How does a binder grip a surface where greasy and polar groups lie side by side? This site on the mannose-specific PTS system IIAB component of Ligilactobacillus salivarius mixes methionine, leucine and isoleucine with charged residues on its helices, next to a polar loop. The binder is a 125-residue nanobody.

Target sequence: MFGILVATHGNFAEGIKDSVDMILGEQSQFETMGLKRGQLAEDFGNVIHEKAEELLDKSENKELFILTDLFSATPYNQSVLVAHKLLENKEAKSIKIVTGVNLPLLIEVINGRMLGKDFEDIKNDTISAGENGIIEFFDMLKSKGINR

Starting nanobody: DVQLVESGGGLVQPGGSLRLSCAASGRTSDIIYMGWFRQAPGKEREFVVAINRLGNTKDAVSLEGRFTISRDNAKNTVYLQINSLRPEDTAVYYCASIDYIKYIGVTELEAYDYWGQGTLVTVSS

In silico complex, binder last:
Amino acid sequence: MFGILVATHGNFAEGIKDSVDMILGEQSQFETMGLKRGQLAEDFGNVIHEKAEELLDKSENKELFILTDLFSATPYNQSVLVAHKLLENKEAKSIKIVTGVNLPLLIEVINGRMLGKDFEDIKNDTISAGENGIIEFFDMLKSKGINR
Amino acid sequence: DVQLVESGGGLVQPGGSLRLSCAASGRTSDIIYMGWFRQAPGKEREFVVAINRLGNTKDAVSLEGRFTISRDNAKNTVYLQINSLRPEDTAVYYCASIDYIKYIGVTELEAYDYWGQGTLVTVSS
Repeated sequence: MFGILVATHGNFAEGIKDSVDMILGEQSQFETMGLKRGQLAEDFGNVIHEKAEELLDKSENKELFILTDLFSATPYNQSVLVAHKLLENKEAKSIKIVTGVNLPLLIEVINGRMLGKDFEDIKNDTISAGENGIIEFFDMLKSKGINR
Repeated sequence: DVQLVESGGGLVQPGGSLRLSCAASGRTSDIIYMGWFRQAPGKEREFVVAINRLGNTKDAVSLEGRFTISRDNAKNTVYLQINSLRPEDTAVYYCASIDYIKYIGVTELEAYDYWGQGTLVTVSS
């Protein structure tokens, strides 16, 4: 089983985990962290590294799925740096980093993990689920031919 | 397809305990959650407890922890331990399974893909 790490600004990671717990119950091998106001990027990166090592220690395949909020922001950038280190020193065999986390995306990660899907297929499926889970109501009606 | 068969129901006295079993067969490798629901006479079917493939559980808040789920992965079987039985626990108990999360919470009937036929538990004074 691969570990799941959600790293975001503020309380978003904690909040999305709370929503997962409400809908699905608590999930094992699932960690969150949020960048705090005034926290140095390197200090946040050190916490990412520590949690990632804990998750990898529990992962038989040494696989880690990292989810972040904004592309190219501190949680993403620090996750990339940590992933590079963990792959270079062989603490991880494979790491996925996906940005723009939402509930449809995260639920699909959980589905794929429980079904034992191939790790590369899970990445592609989660990105698709995250995108497809965002619907504007009236556009959905037009695709069904309702408001033409 | 998945088939679910409950067993272990029966007549018990208040304060007693009972252990229900649910054996899964068929495409059991697809099951990611198994859960228990119950339906008392004249009432709607209600969530009791669920367990996922990793052993994580979700309990109904109103049942005060008297209901414990466990699983035997080798037998594809889940168990419901019911302790300190009360007359209001009298119901048909149903086993159910989820083979894919459909954005419906695991406490909801509609989340479940397959259902057993149920086993009757009667708590009489």

All structures and outcomes here are computed rather than measured, so real binding may differ. Numbering runs sequentially along each chain, without an antibody scheme, and residues belong to the nanobody unless marked as the target's.

## Variant 1

Q: Are L54->Y and G105->Y together positive, negative or null for predicted affinity?

A: Positive, most likely. In CDR2, Y54 keeps leucine's contact with target M1, adds target M114 and hydrogen-bonds to the backbone of target R113. In CDR3, G105 only grazes target I23, whereas Y105 rests against target M22 and I23. Either ring may help by covering nonpolar surface. Both mutations enter the working design.

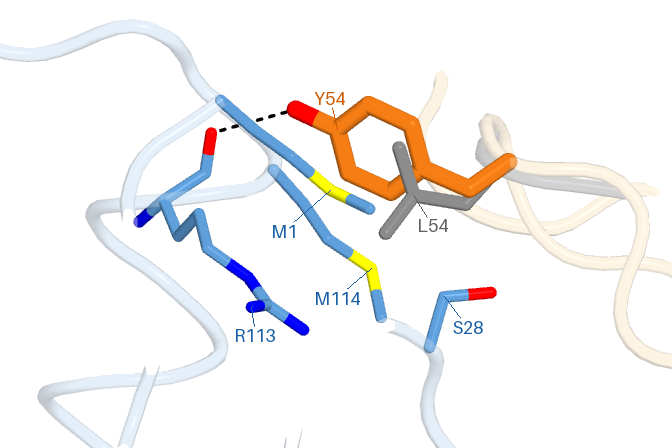
L54->Y near target M1, S28, R113 and M114, with the old side chain gray, the new one orange and target residues blue. Throughout, dashed lines are the polar contacts of just the one model drawn; the discussion ignores those that don't recur across predictions.

## Variant 2

Q: Is the variant with I32->V and Y54->L expected to keep, gain or lose binding?

A: It is likely to keep it. In CDR1, V32 meets target M114 and L115 as isoleucine does, while L54 retains only target M1. New contacts may compensate: N52 hydrogen-bonds to target Q27, and I101 reaches target M114. The working design is unchanged.

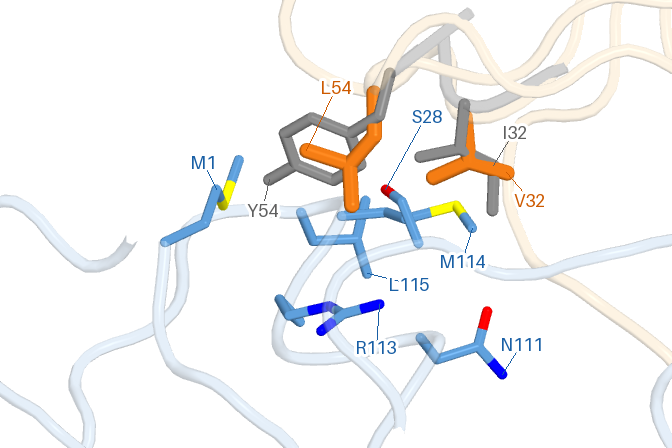
I32->V and Y54->L near target M1, R113, M114 and L115.

## Variant 3

Q: Are R53->K and Y105->I likely to hurt the interaction?

A: Yes, the predicted damage is large. In the working design, R53 hydrogen-bonds to the backbone of target M114, and Y105 covers target M22 and I23. The variant cannot be placed reliably, so lysine's shorter reach and the missing ring are only possible causes. Neither mutation is kept.

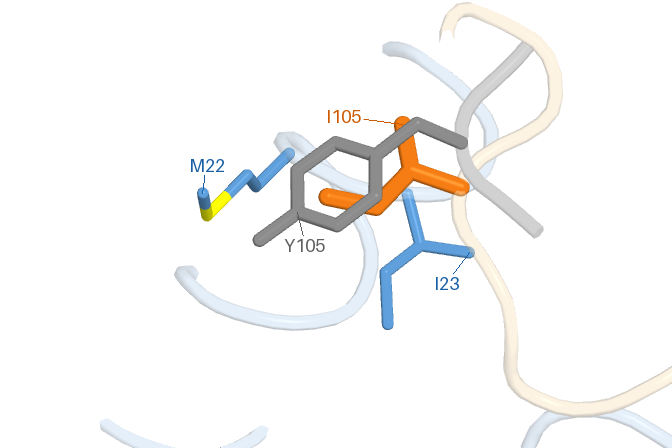
Y105->I beside target M22 and I23.

## Variant 4

Q: Do N56->A and K58->N raise predicted binding?

A: They don't; they lower it sharply. N56 in CDR2 lies against target E26 and Q27 and hydrogen-bonds to both backbone and side chain of target S28. Alanine merely brushes target E26. N58 settles against target G25, which lysine only skims, but that apparently cannot replace the lost bonds. Both are dropped.

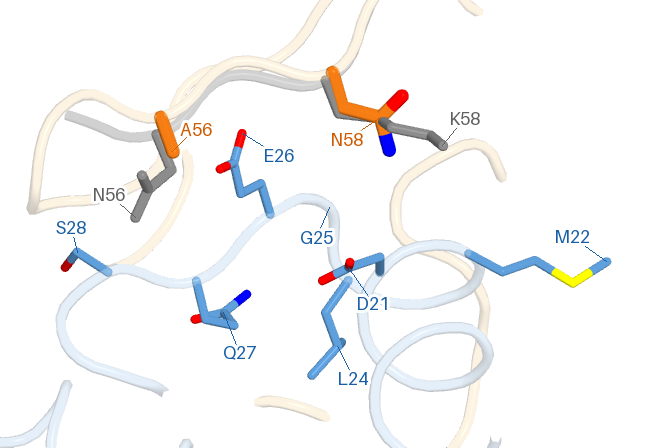
N56->A and K58->N along target G25, E26, Q27 and S28.

## Variant 5

Q: How do D30->M and Y100->R rate for predicted affinity: positive, negative or null?

A: Negative, most likely. Position 30 grazes target L115 either way. Y100 in CDR3 hydrogen-bonds to target E108 and leans on target N111 and L115. Arginine makes a salt bridge with that glutamate, but loses the packing and brings positive charge near target K117, which may outweigh the gain. The working design stands.

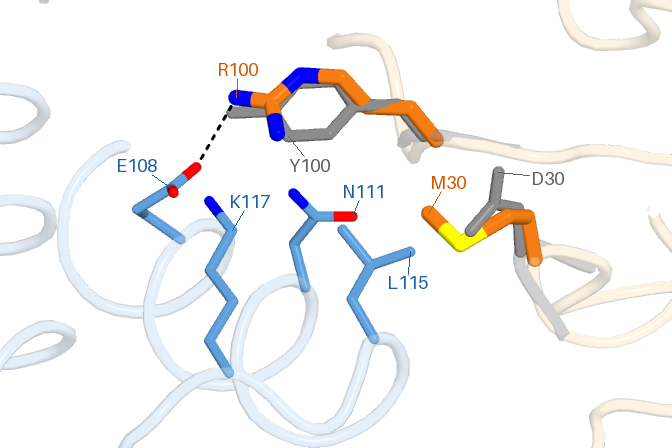
D30->M and Y100->R near target E108, N111, L115 and K117.

## Variant 6

Q: Should we expect I32->W with K58->Y to keep, gain or lose binding?

A: Expect a heavy loss. I32 fits against target M114 and L115, while K58 lightly touches target D21, M22 and G25. Tryptophan may be too bulky beside the helix, though no dependable arrangement emerges to confirm it. Both are discarded.

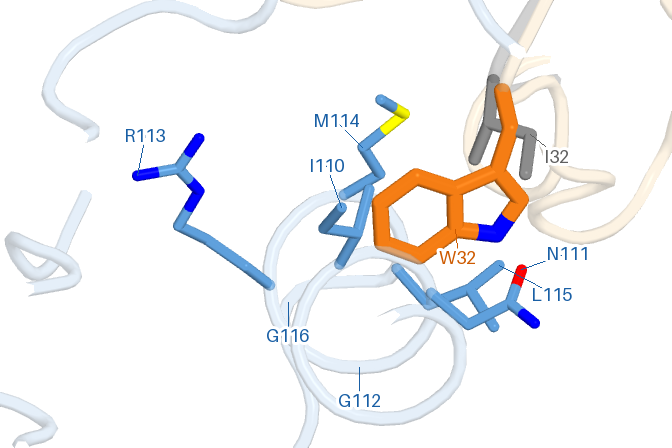
I32->W, laid onto the working design's pose, near target N111, M114 and L115.

## Variant 7

Q: Is the interaction likely to suffer from D30->G and Y103->Q?

A: Yes, it is predicted to suffer badly. D30 hardly meets the target, whereas Y103 in CDR3 lies on target P104 and I107. Polar glutamine plausibly covers that nonpolar patch poorly, but the variant's placement is uncertain, and glycine could also loosen CDR1. Neither is retained.

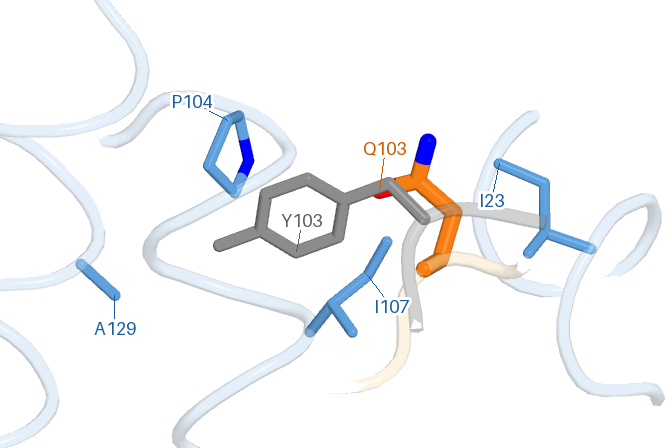
Y103->Q near target I23, P104 and I107.

## Variant 8

Q: Do I101->V and Y103->V strengthen modelled binding?

A: No, they weaken it greatly. I101 nestles against target L24, I107 and N111, and its backbone hydrogen-bonds to that asparagine. Shrinking both it and Y103 probably leaves the surface around target I107 underfilled, although the new contacts cannot be trusted. The working design stays.

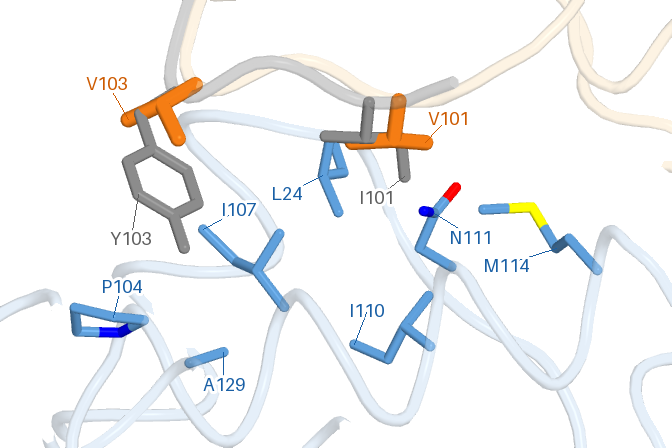
I101->V and Y103->V near target L24, P104, I107 and N111.

## Variant 9

Q: Is Y54->W with Y100->N positive, negative or null for computed affinity?

A: Strongly negative, most likely. W54 contacts target M1, R113 and M114 but lacks tyrosine's hydrogen bond. N100 bonds to target N111, giving up the bond to target E108 and the ring's packing. Either loss could be responsible, and both mutations are set aside.

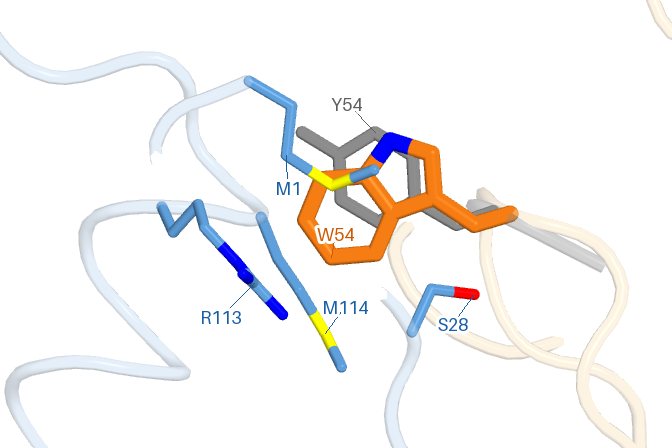
Y54->W near target M1, S28, R113 and M114.

## Variant 10

Q: With R53->L and D99->Y, is binding expected to hold, rise or fall?

A: It is expected to fall steeply. Leucine cannot reproduce arginine's hydrogen bond to the backbone of target M114, and tyrosine adds bulk where D99 just reaches target L115. Without a reliable structure, both remain suspects. Neither carries forward.

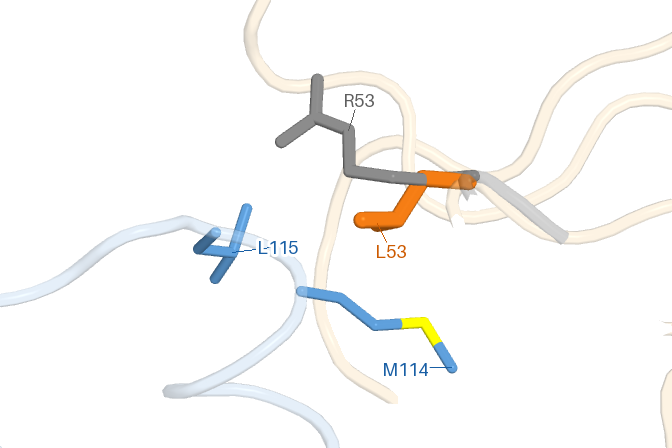
R53->L, laid onto the working design's pose, beside target M114 and L115.

## Variant 11

Q: Would I32->F and R53->Y be likely to harm the interaction?

A: Yes, severe harm is predicted. Both original residues contact target M114, so two aromatic rings might crowd that end of the helix. This is an inference, since no convincing bound arrangement appears. The working design is unaltered.

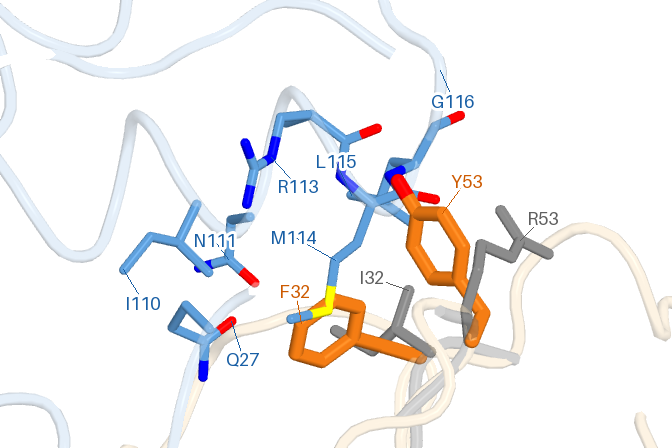
I32->F and R53->Y, laid onto the working design's pose, near target R113, M114 and L115.

## Variant 12

Q: Do Y54->L and I101->L raise predicted binding?

A: They do. L101 keeps its contacts with target L24 and N111, including the backbone hydrogen bond, and trades target I107 for I110. L54 gives up tyrosine's packing and hydrogen bond, only skimming target S28 and R113. Because Y54->L also appears in the neutral variant 2, a better fit at 101 is the likelier cause, though it is not tested alone. Both mutations join the working design.

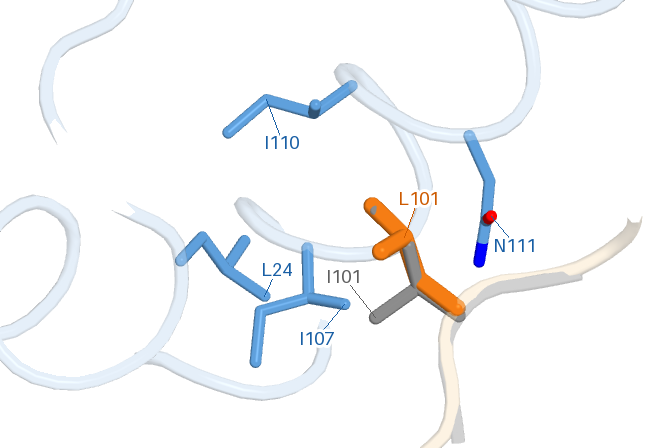
I101->L among target L24, I107, I110 and N111.

## Variant 13

Q: For predicted affinity, are N56->S and L101->F positive, negative or null?

A: Very negative, most likely. S56 holds only target E26, losing target Q27 and both bonds to target S28. F101 keeps leucine's partners. Elsewhere, L54 gains target M114, but Y33 loses that contact and its hydrogen bonds to target Q27 and the target L24 backbone. The shorter serine or the larger ring may shift the interface. Neither is adopted.

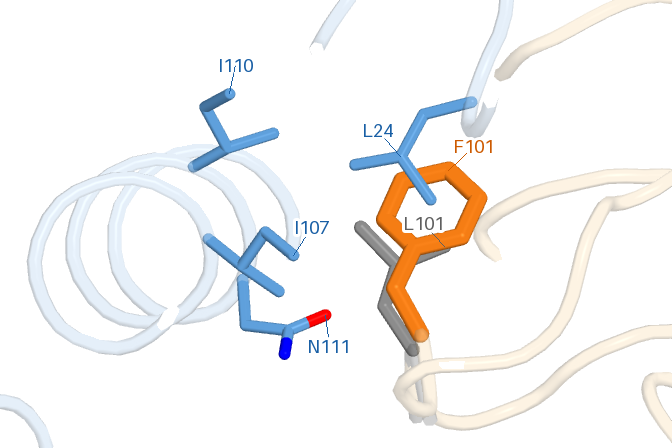
L101->F among target L24, I107, I110 and N111.

## Variant 14

Q: Is a nanobody carrying R53->Y and I104->F expected to keep, gain or lose binding?

A: It is expected to lose a great deal. I104 scarcely contacts target I23, and the variant has no trustworthy placement. Losing arginine's bond to the target M114 backbone would fit every substitution tried at 53, but each comes with a second mutation. Both are left behind.

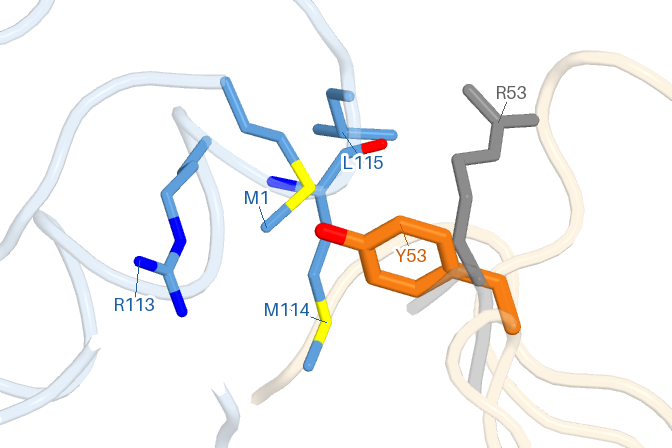
R53->Y near target M1, R113, M114 and L115.

## Variant 15

Q: Are L54->V and Y100->F likely to hurt the interaction?

A: Yes, modelled binding drops a long way. L54 makes only glancing contacts, while phenylalanine lacks the hydroxyl that Y100 offers target E108. That bond may matter, but the complex is too uncertain for contacts to settle the cause. Neither mutation is kept.

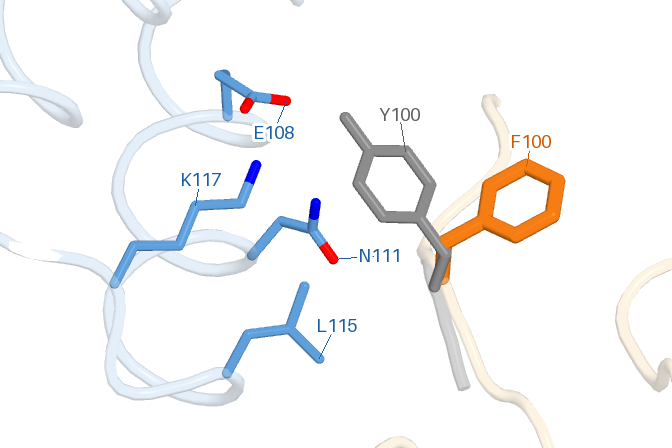
Y100->F near target E108, N111, L115 and K117.

## What the predictions favor

The best design is variant 12. It differs from the start by I101->L and G105->Y, and is predicted to bind far better, with a confidently modelled interface.

Final nanobody: DVQLVESGGGLVQPGGSLRLSCAASGRTSDIIYMGWFRQAPGKEREFVVAINRLGNTKDAVSLEGRFTISRDNAKNTVYLQINSLRPEDTAVYYCASIDYLKYIYVTELEAYDYWGQGTLVTVSS

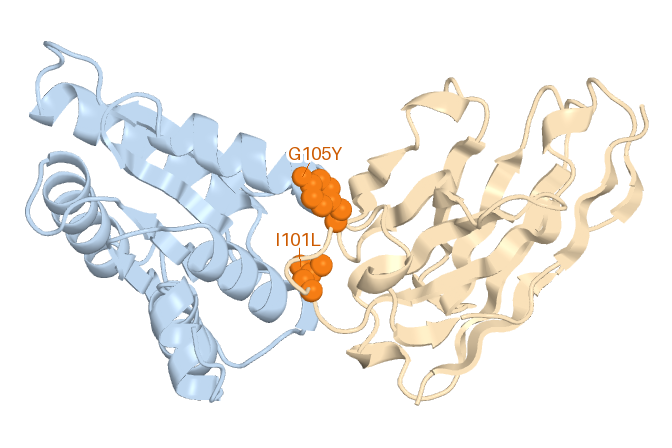
The final complex, with the target pale blue, the nanobody pale orange and the side chains changed from the start as orange spheres.

The predictions favor a CDR3 that covers the target's helices: leucine at 101 against target L24, I110 and N111, and tyrosines at 103 and 105 over target P104, I107, M22 and I23. V106, never varied, adds a backbone hydrogen bond to target I23. At 100, tyrosine combines packing with a bond to target E108.

Around this core, they favor a compact aliphatic residue at 32 and hydrogen bonds to the target's backbone from Y33, R53 and N56. Position 54 accepts leucine or tyrosine.

Because the mutations come in pairs, individual cautions remain inferences. The predictions argue against aromatic bulk at 32 or 101, replacing R53 or Y100, shortening N56, and removing the rings at 103 and 105.